The target was large ribosomal subunit protein uL13 from the Parcubacteria group.

Target sequence: MEHTTIEATGKKIGRLASEIAILLMGKNRPDFARNAIPNIKVKVTNASKISVTSKKMDNEVYKNYSGYPGGLKERPMKKVVADKGMKEVLRIAIKGMLPKNKLRDRMMKNLIISE

Starting nanobody, numbered sequentially along its chain: QVQLVESGGGLVQAGDSLRLSCAASGRIPSTYAIAWFRQAPGKEREFVAAISWRSGITYYADSVRGRFTISKDNAKNTVNLRMNSLKSEDTAIYYCAAGTLGYLLYGNKYVGKAYWGQGTQVTVSS

Backbone model:
């Protein structure tokens, strides 16, 4: 399986995430094969050096609903960075740009992010 | 519709640096990337590096990461490959290509085609 390495240093997270999402999805929709995903790996290096403004770091919030009354959880981006690093922030951004279907988690398995 | 001309090849010694240039004539679609490929004698053409035209995001093969740098100049419609710490295994004909990013990186797993330059020889003596 071929690997191509993306240099993340200094890149804005939105541009980086949108381009990676396009690669993970592929351009083809196979007329003859259902649930086809390109057999590729996308490797990202230096994710810790991705450019994010302090305004976005402080103000961006990730929401998670637990399914119980009053169960909405909100995590600031800065807390996600503190707990799991910039790689998790990038992963969340990419996943949010993928189609919300059964293939999304499989597409995400083709993504390798290192700091 | 896009025509590419490489320049900057030559004979150098191991450890030296070299700068290749790729001049594009015609309009480069914003969804395109410009890439460098190389082909050593008796080997298949292999990907070296690419840069997306709009985003400027760069891509490298593992064999050159850390040694080669790809950059673009939108005003001149050129892409440059700075090759540092050259090794004898870098000896090849280097080709510039333009096309959609997925096709350049992953070939026929994506729909597309590439426009190719004529190539420029790089020879690294030990």
């Amino acid at each position: 399986m071929e690997h191509t390495t993306i240099e993340a240093t200094g890149k804005k997270i939105g541009r980086l995430a949108s381009e990676i999402a396009i690669l993970l999805m592929g351009k083809n929709r196979p007329d003859f094969a259902r649930n086809a995903i390109p057999n590729i790996k996308v490797k990202v290096t230096n994710a810790s050096k991705i450019s994010v403004t302090s305004k976005k770091m402080d103000n961006e919030v990730y929401k998670n609903y637990s399914g119980y009354p009053g169960g909405l959880k909100e995590r600031p981006m800065k807390k996600v960075v503190a707990d799991k690093g910039m790689k998790e922030v990038l992963r969340i951004a990419i996943k949010g740009m993928l189609p919300k279907n059964k293939l999304r988690d499989r597409m995400m398995k083709n993504l390798i992010i290192s700091e | 519709q896009v025509q590419l001309v490489e320049s900057g090849g030559g004979l150098v010694q191991a450890g030296d640096s070299l700068r290749l240039s790729c001049a594009a004539s015609g309009r480069i679609p914003s969804t395109y990337a410009i890439a460098w490929f190389r082909q050593a004698p008796g080997k298949e053409r292999e990907f070296v590096a690419a840069i997306s035209w709009r985003s400027g995001i760069t891509y490298y093969a593992d064999s050159v990461r850390g040694r080669f740098t790809i950059s673009k100049d939108n005003a001149k419609n050129t892409v440059n490959l700075r090759m540092n710490s050259l090794k004898s295994e870098d000896t090849a004909i280097y080709y510039c290509a333009a096309g959609t990013l997925g096709y350049l990186l992953y070939g026929n797993k994506y729909v597309g085609k590439a426009y190719w330059g004529q190539g420029t020889q790089v020879t690294v003596s030990s």

All structures and changes in binding were predicted by computation rather than measured in the laboratory.

The edit T58L, in the binder's CDR2, was predicted to be helpful, and this variant became the current lead. Leu58 kept the backbone-to-backbone hydrogen bond that Thr58 had made with target Glu7, so the contacts did not explain the gain.

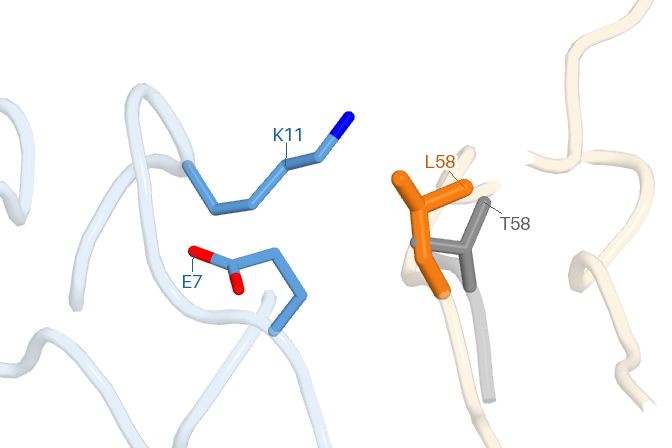
T58L beside target Glu7 and Lys11, with the old side chain gray, the new one orange and target residues blue. In every panel, a dashed line is a polar contact in that particular model; the discussion ignores those that don't recur across predictions.

Combining L58N and Y59E in CDR2 was predicted to be very harmful, and no reliable binding pose emerged. Binder Tyr59 had packed against target Thr4 and Ile6 and hydrogen-bonded to target Glu19. Glutamate may have sacrificed that packing while repelling Glu19, although L58N could also have contributed.

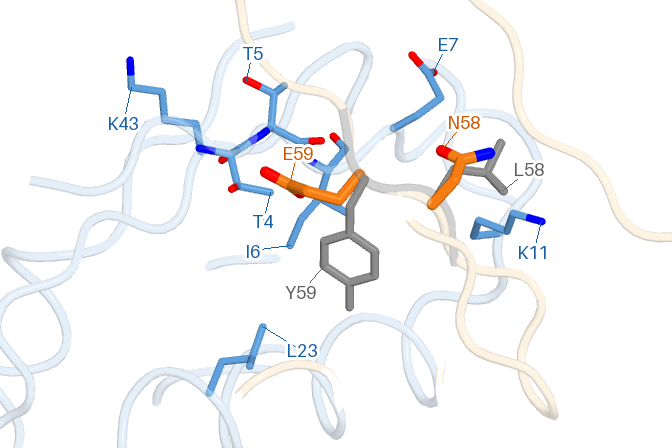
Y59E and L58N laid onto the lead's pose, near target Thr4, Ile6 and Glu7.

A variant carrying Y59W and the CDR3 edit Y110Q was predicted to do substantial harm. It could not be placed confidently on the target. Binder Tyr59 and Tyr110 had hydrogen-bonded to target Glu19 and the Leu23 backbone, respectively, and the replacements may have lacked the geometry to do so.

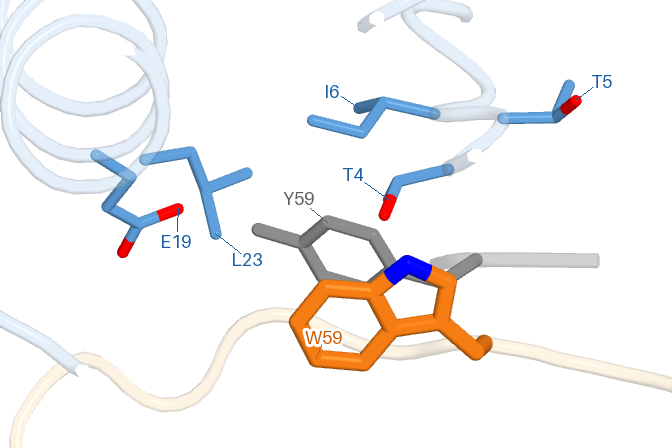
Y59W with target Thr4, Ile6, Glu19 and Leu23.

L58I with Y106H was predicted to be strongly harmful, leaving the binding mode uncertain. In CDR3, Tyr106 had rested against target Ile40 and hydrogen-bonded to the target's Lys41 backbone. The shorter histidine may not have reached as far, but its effect was not separated from that of L58I.

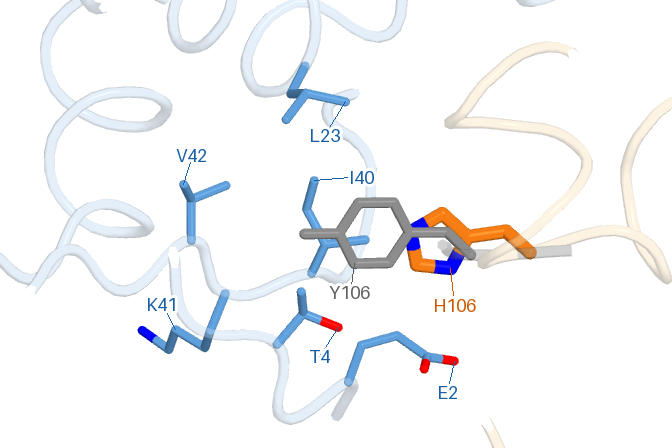
Y106H laid onto the lead's pose, near target Leu23, Ile40 and Lys41.

The prediction for S52N in CDR2 with L105M in CDR3 was severe harm, with no dependable pose. Binder Ser52 had hydrogen-bonded to target Glu19, while binder Leu105 lay against target Thr4 and Leu23. Either crowding around Glu19 or altered hydrophobic packing could have been responsible.

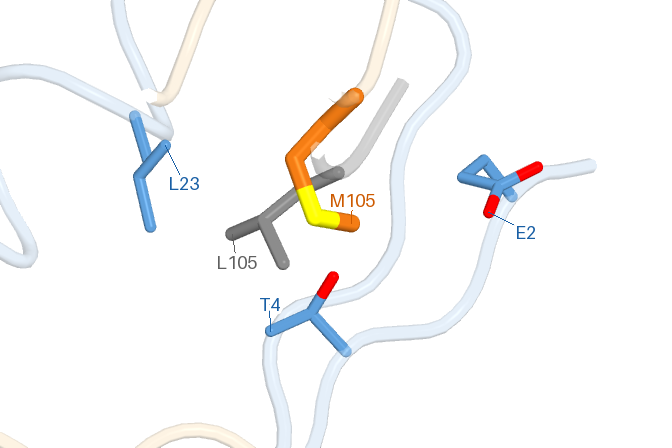
L105M with target Glu2, Thr4 and Leu23.

Together, R54L in CDR2 and L101F in CDR3 were predicted to be very harmful. No convincing complex resulted. Binder Arg54 had only grazed target Arg15, whereas binder Leu101 packed against target Glu19 and Leu23. A phenyl ring may have been too bulky there, though neither edit was tried alone.

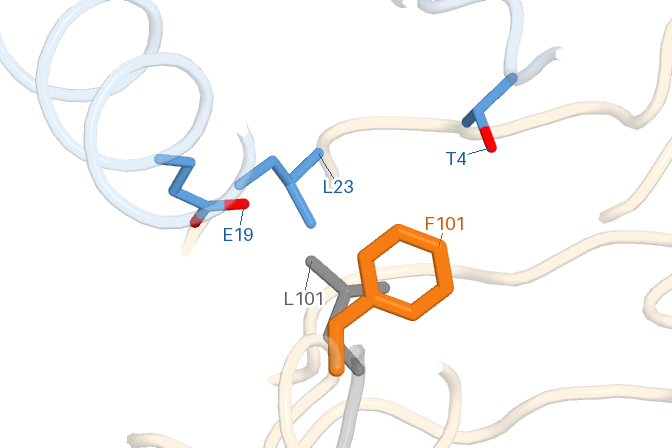
L101F with target Thr4, Glu19 and Leu23.

On its own, L105E was predicted to be highly harmful, and the pose became unreliable. Binder Leu105 had covered target Thr4 and Leu23, so the likely cost was placing a charged carboxylate on a largely nonpolar patch.

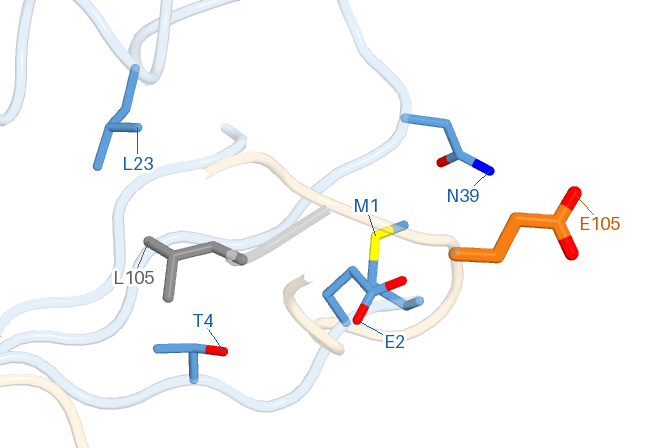
L105E laid onto the lead's pose, near target Glu2, Thr4 and Leu23.

Pairing S52M with the CDR3 edit V111T was predicted to be severely harmful and left the binder without a clear placement. Methionine lacked the hydroxyl through which binder Ser52 had bonded to target Glu19, a plausible cause. Threonine also added polarity where binder Val111 had touched target Asn28, so either edit could have mattered.

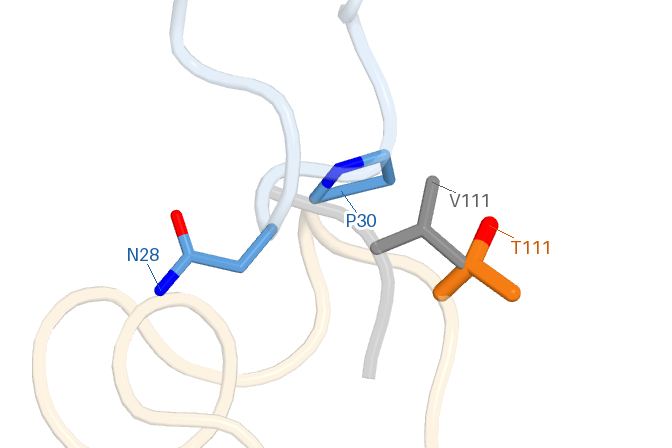
V111T with target Asn28 and Pro30.

L105I was predicted to be harmless, making essentially no difference, and was not retained. Isoleucine still touched target Thr4 but no longer Leu23, and binder Phe47 lost its contact with Thr4. The position appeared to tolerate this change in hydrophobic shape far better than a charge.

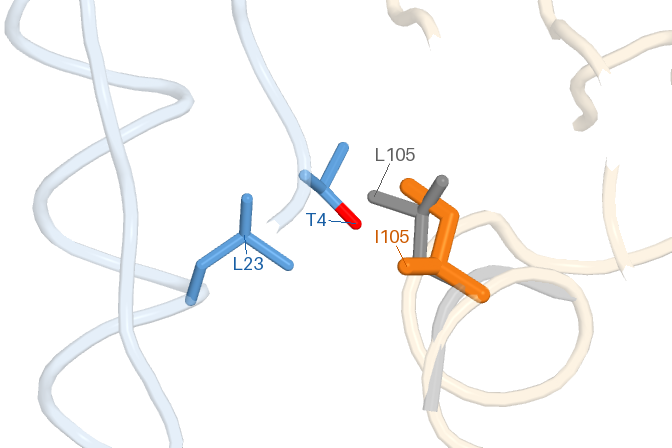
L105I with target Thr4 and Leu23.

For S52G with I57L, both in CDR2, the predicted harm was large, and no trustworthy pose was found. Glycine removed the side chain that had hydrogen-bonded to target Glu19. Leucine moved the branch point of binder Ile57, which had lain against target Leu16 and Glu19. Either change may have loosened the loop's hold on that helix.

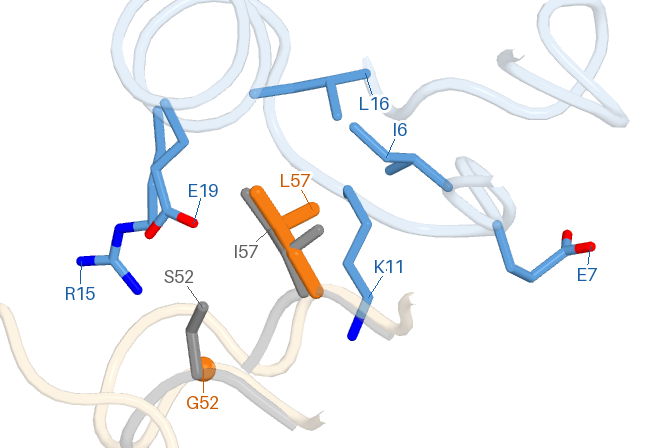
I57L and S52G with target Lys11, Arg15, Leu16 and Glu19.

The CDR3 edits L101I and V111P were jointly predicted to be helpful, and they joined T58L in the current lead. Binder Ile101 stayed against target Glu19 but left Leu23, while binder Pro111 met target Lys27 and Phe32 instead of Asn28. Target Leu23 also gained packing from binder Tyr110 and lost it from Leu105. Proline may have stiffened the loop in a favorable shape, but neither edit could be credited alone.

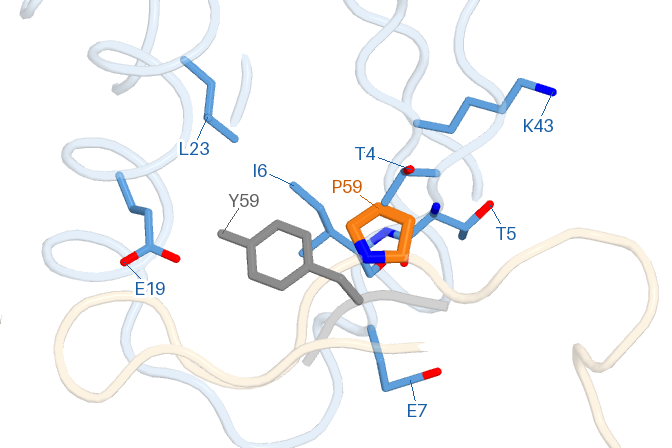
Y59P laid onto the lead's pose, near target Thr4, Ile6 and Glu19.

That pair had been preceded by the single edit Y59P, made in the lead carrying only T58L, which was predicted to be very harmful and gave no credible pose. Proline had neither the aromatic ring that covered target Thr4 and Ile6 nor the hydroxyl that reached target Glu19. It may also have distorted the neighboring backbone bonds to the target's strand. It was not part of the L101I and V111P variant that went forward.

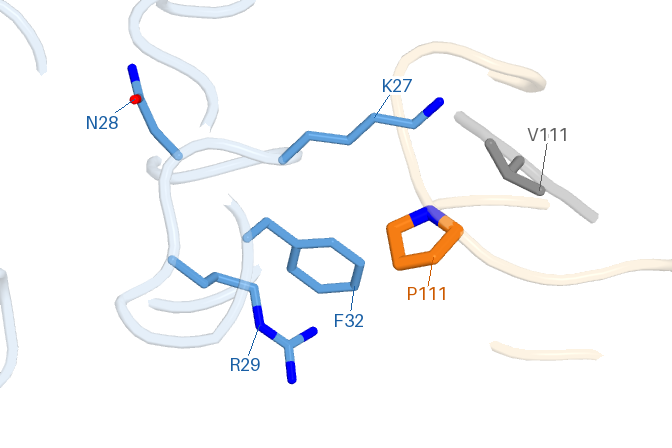
V111P with target Lys27, Asn28 and Phe32.

R54Y combined with I57L was predicted to be strongly harmful. Binder Tyr54 rested on target Arg15, replacing a backbone hydrogen bond that Arg54 had made with it in the current lead. Binder Leu57 kept target Leu16 and Glu19 and added Lys11, while binder Lys109 lost its hydrogen bond to the target's Asn39 backbone. The lost bonds may have outweighed the added packing.

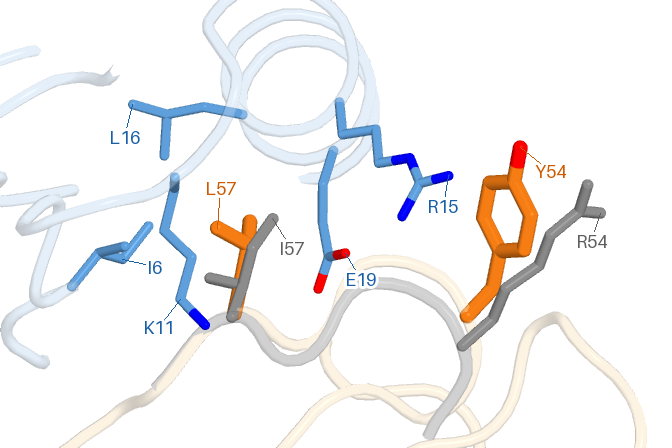
I57L and R54Y with target Lys11, Arg15, Leu16 and Glu19.

A variant with R54E and L105F was predicted to be helpful and became the current lead. Binder Glu54 made no persistent target contact, whereas Phe105 spanned target Thr4 and Leu23, where leucine had reached only Thr4. The pose shifted, bringing binder Ile57 against target Lys11 and Arg15 and letting binder Tyr106 hydrogen-bond to the Leu23 backbone. Binder Phe47 and Tyr59 left target Thr4, and binder Asp62 lost a backbone bond to target His3. The larger ring may have filled the nonpolar patch better, or removing a positive charge near Arg15 may have helped.

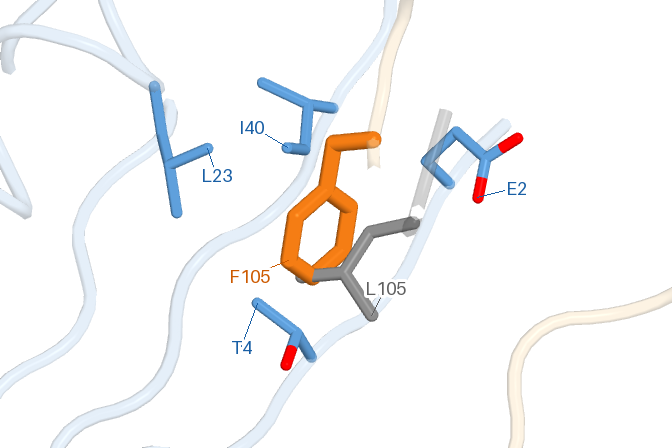
L105F with target Thr4, Leu23 and Ile40.

I57V alone was predicted to be harmful. Valine retained the contacts with target Lys11, Leu16 and Glu19 but lost Arg15, and binder Leu58 gained packing against target Glu7. The smaller side chain probably covered the helix less completely.

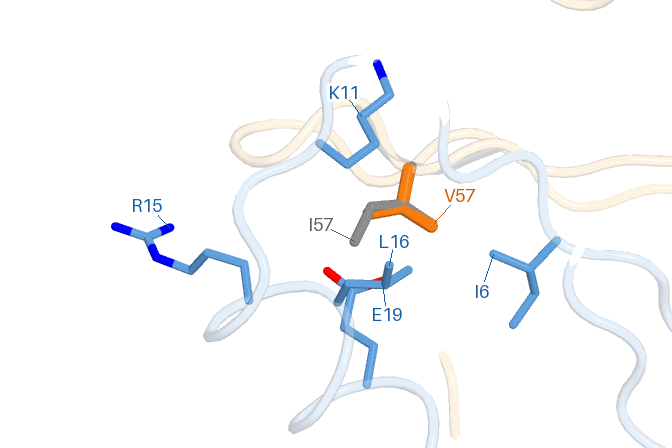
I57V with target Lys11, Arg15, Leu16 and Glu19.

Y59W together with F105N was predicted to do severe harm, with no well-defined binding mode. Binder Tyr59 had touched target Ile6 and Leu23 and bonded to Glu19 through a hydroxyl that tryptophan lacked. Asparagine put a small polar group where binder Phe105 had covered target Thr4 and Leu23. Both were plausible causes.

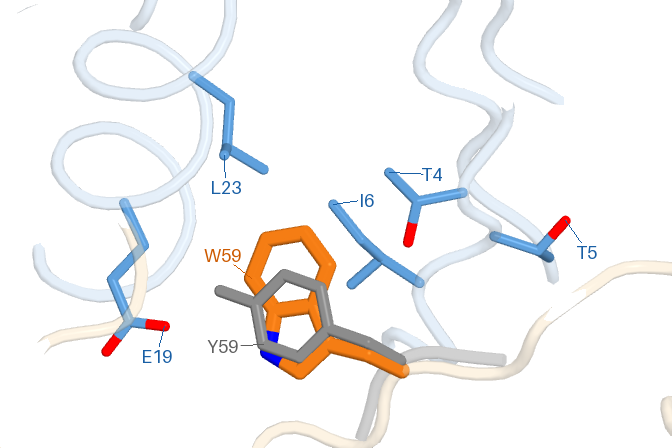
Y59W with target Thr4, Ile6, Glu19 and Leu23.

In CDR3, T100R with G112D was predicted to be harmless but brought no gain, so the current lead stood. Binder Arg100 packed against and hydrogen-bonded to target Asn28, which threonine had only brushed, while position 112 still made no lasting contact. Binder Tyr103 gained target Arg29 and Pro30, but Tyr106 exchanged target Leu23 and Gly26 for Glu2. These gains and losses may have cancelled.

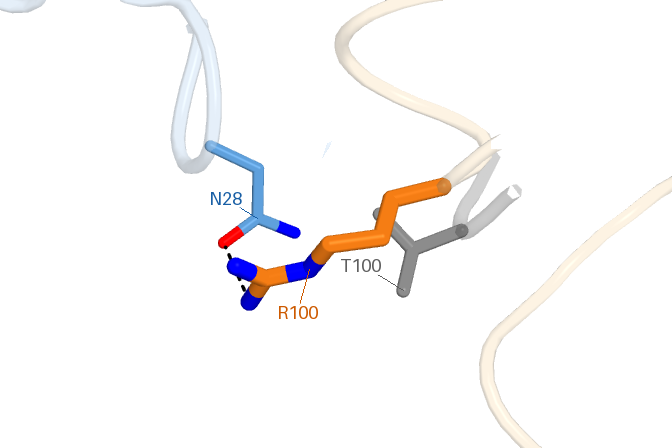
T100R with target Asn28.

The CDR2 edit S55K was predicted to be highly harmful. Serine had touched target Arg15 and hydrogen-bonded to Glu19. Lysine kept the Arg15 contact, formed a salt bridge with Glu19 and bonded to target Ser18, but binder Ser52 lost its own bond to Glu19. The long side chain may have disrupted a close arrangement of hydroxyls that mattered more than the new charge pair.

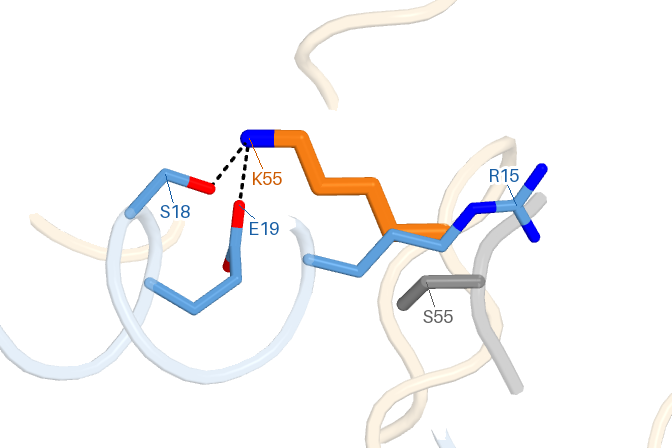
S55K with target Arg15, Ser18 and Glu19.

The best design carried R54E, T58L, L101I, L105F and V111P. It was predicted to bind far better than the starting nanobody, with moderate confidence in the modelled interface.

Final sequence: QVQLVESGGGLVQAGDSLRLSCAASGRIPSTYAIAWFRQAPGKEREFVAAISWESGILYYADSVRGRFTISKDNAKNTVNLRMNSLKSEDTAIYYCAAGTIGYLFYGNKYPGKAYWGQGTQVTVSS

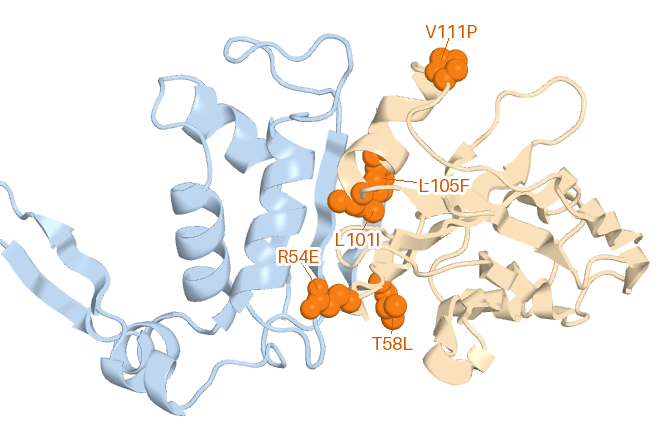
The final complex, with the target pale blue, the binder pale orange and the side chains that differ from the start as orange spheres.

Overall, the predictions favored a binder that surrounded target Glu19 with hydroxyl groups from Ser52, Ser55 and Tyr59, and paired its backbone at positions 58 and 60 with target Glu7 and Thr5. They preferred isoleucine to valine at binder position 57, against the target helix, and leucine to threonine at 58. In CDR3, they favored leucine, isoleucine or phenylalanine at 105, by target Thr4 and Leu23, with Tyr106 alongside. Ile101 with Pro111, and Glu54 with Phe105, were supported only as pairs. The clearest things to avoid were a negative charge at 105, proline at 59 and lysine at 55, and every variant that replaced one of the three hydroxyl-bearing residues around Glu19 was predicted to bind far worse.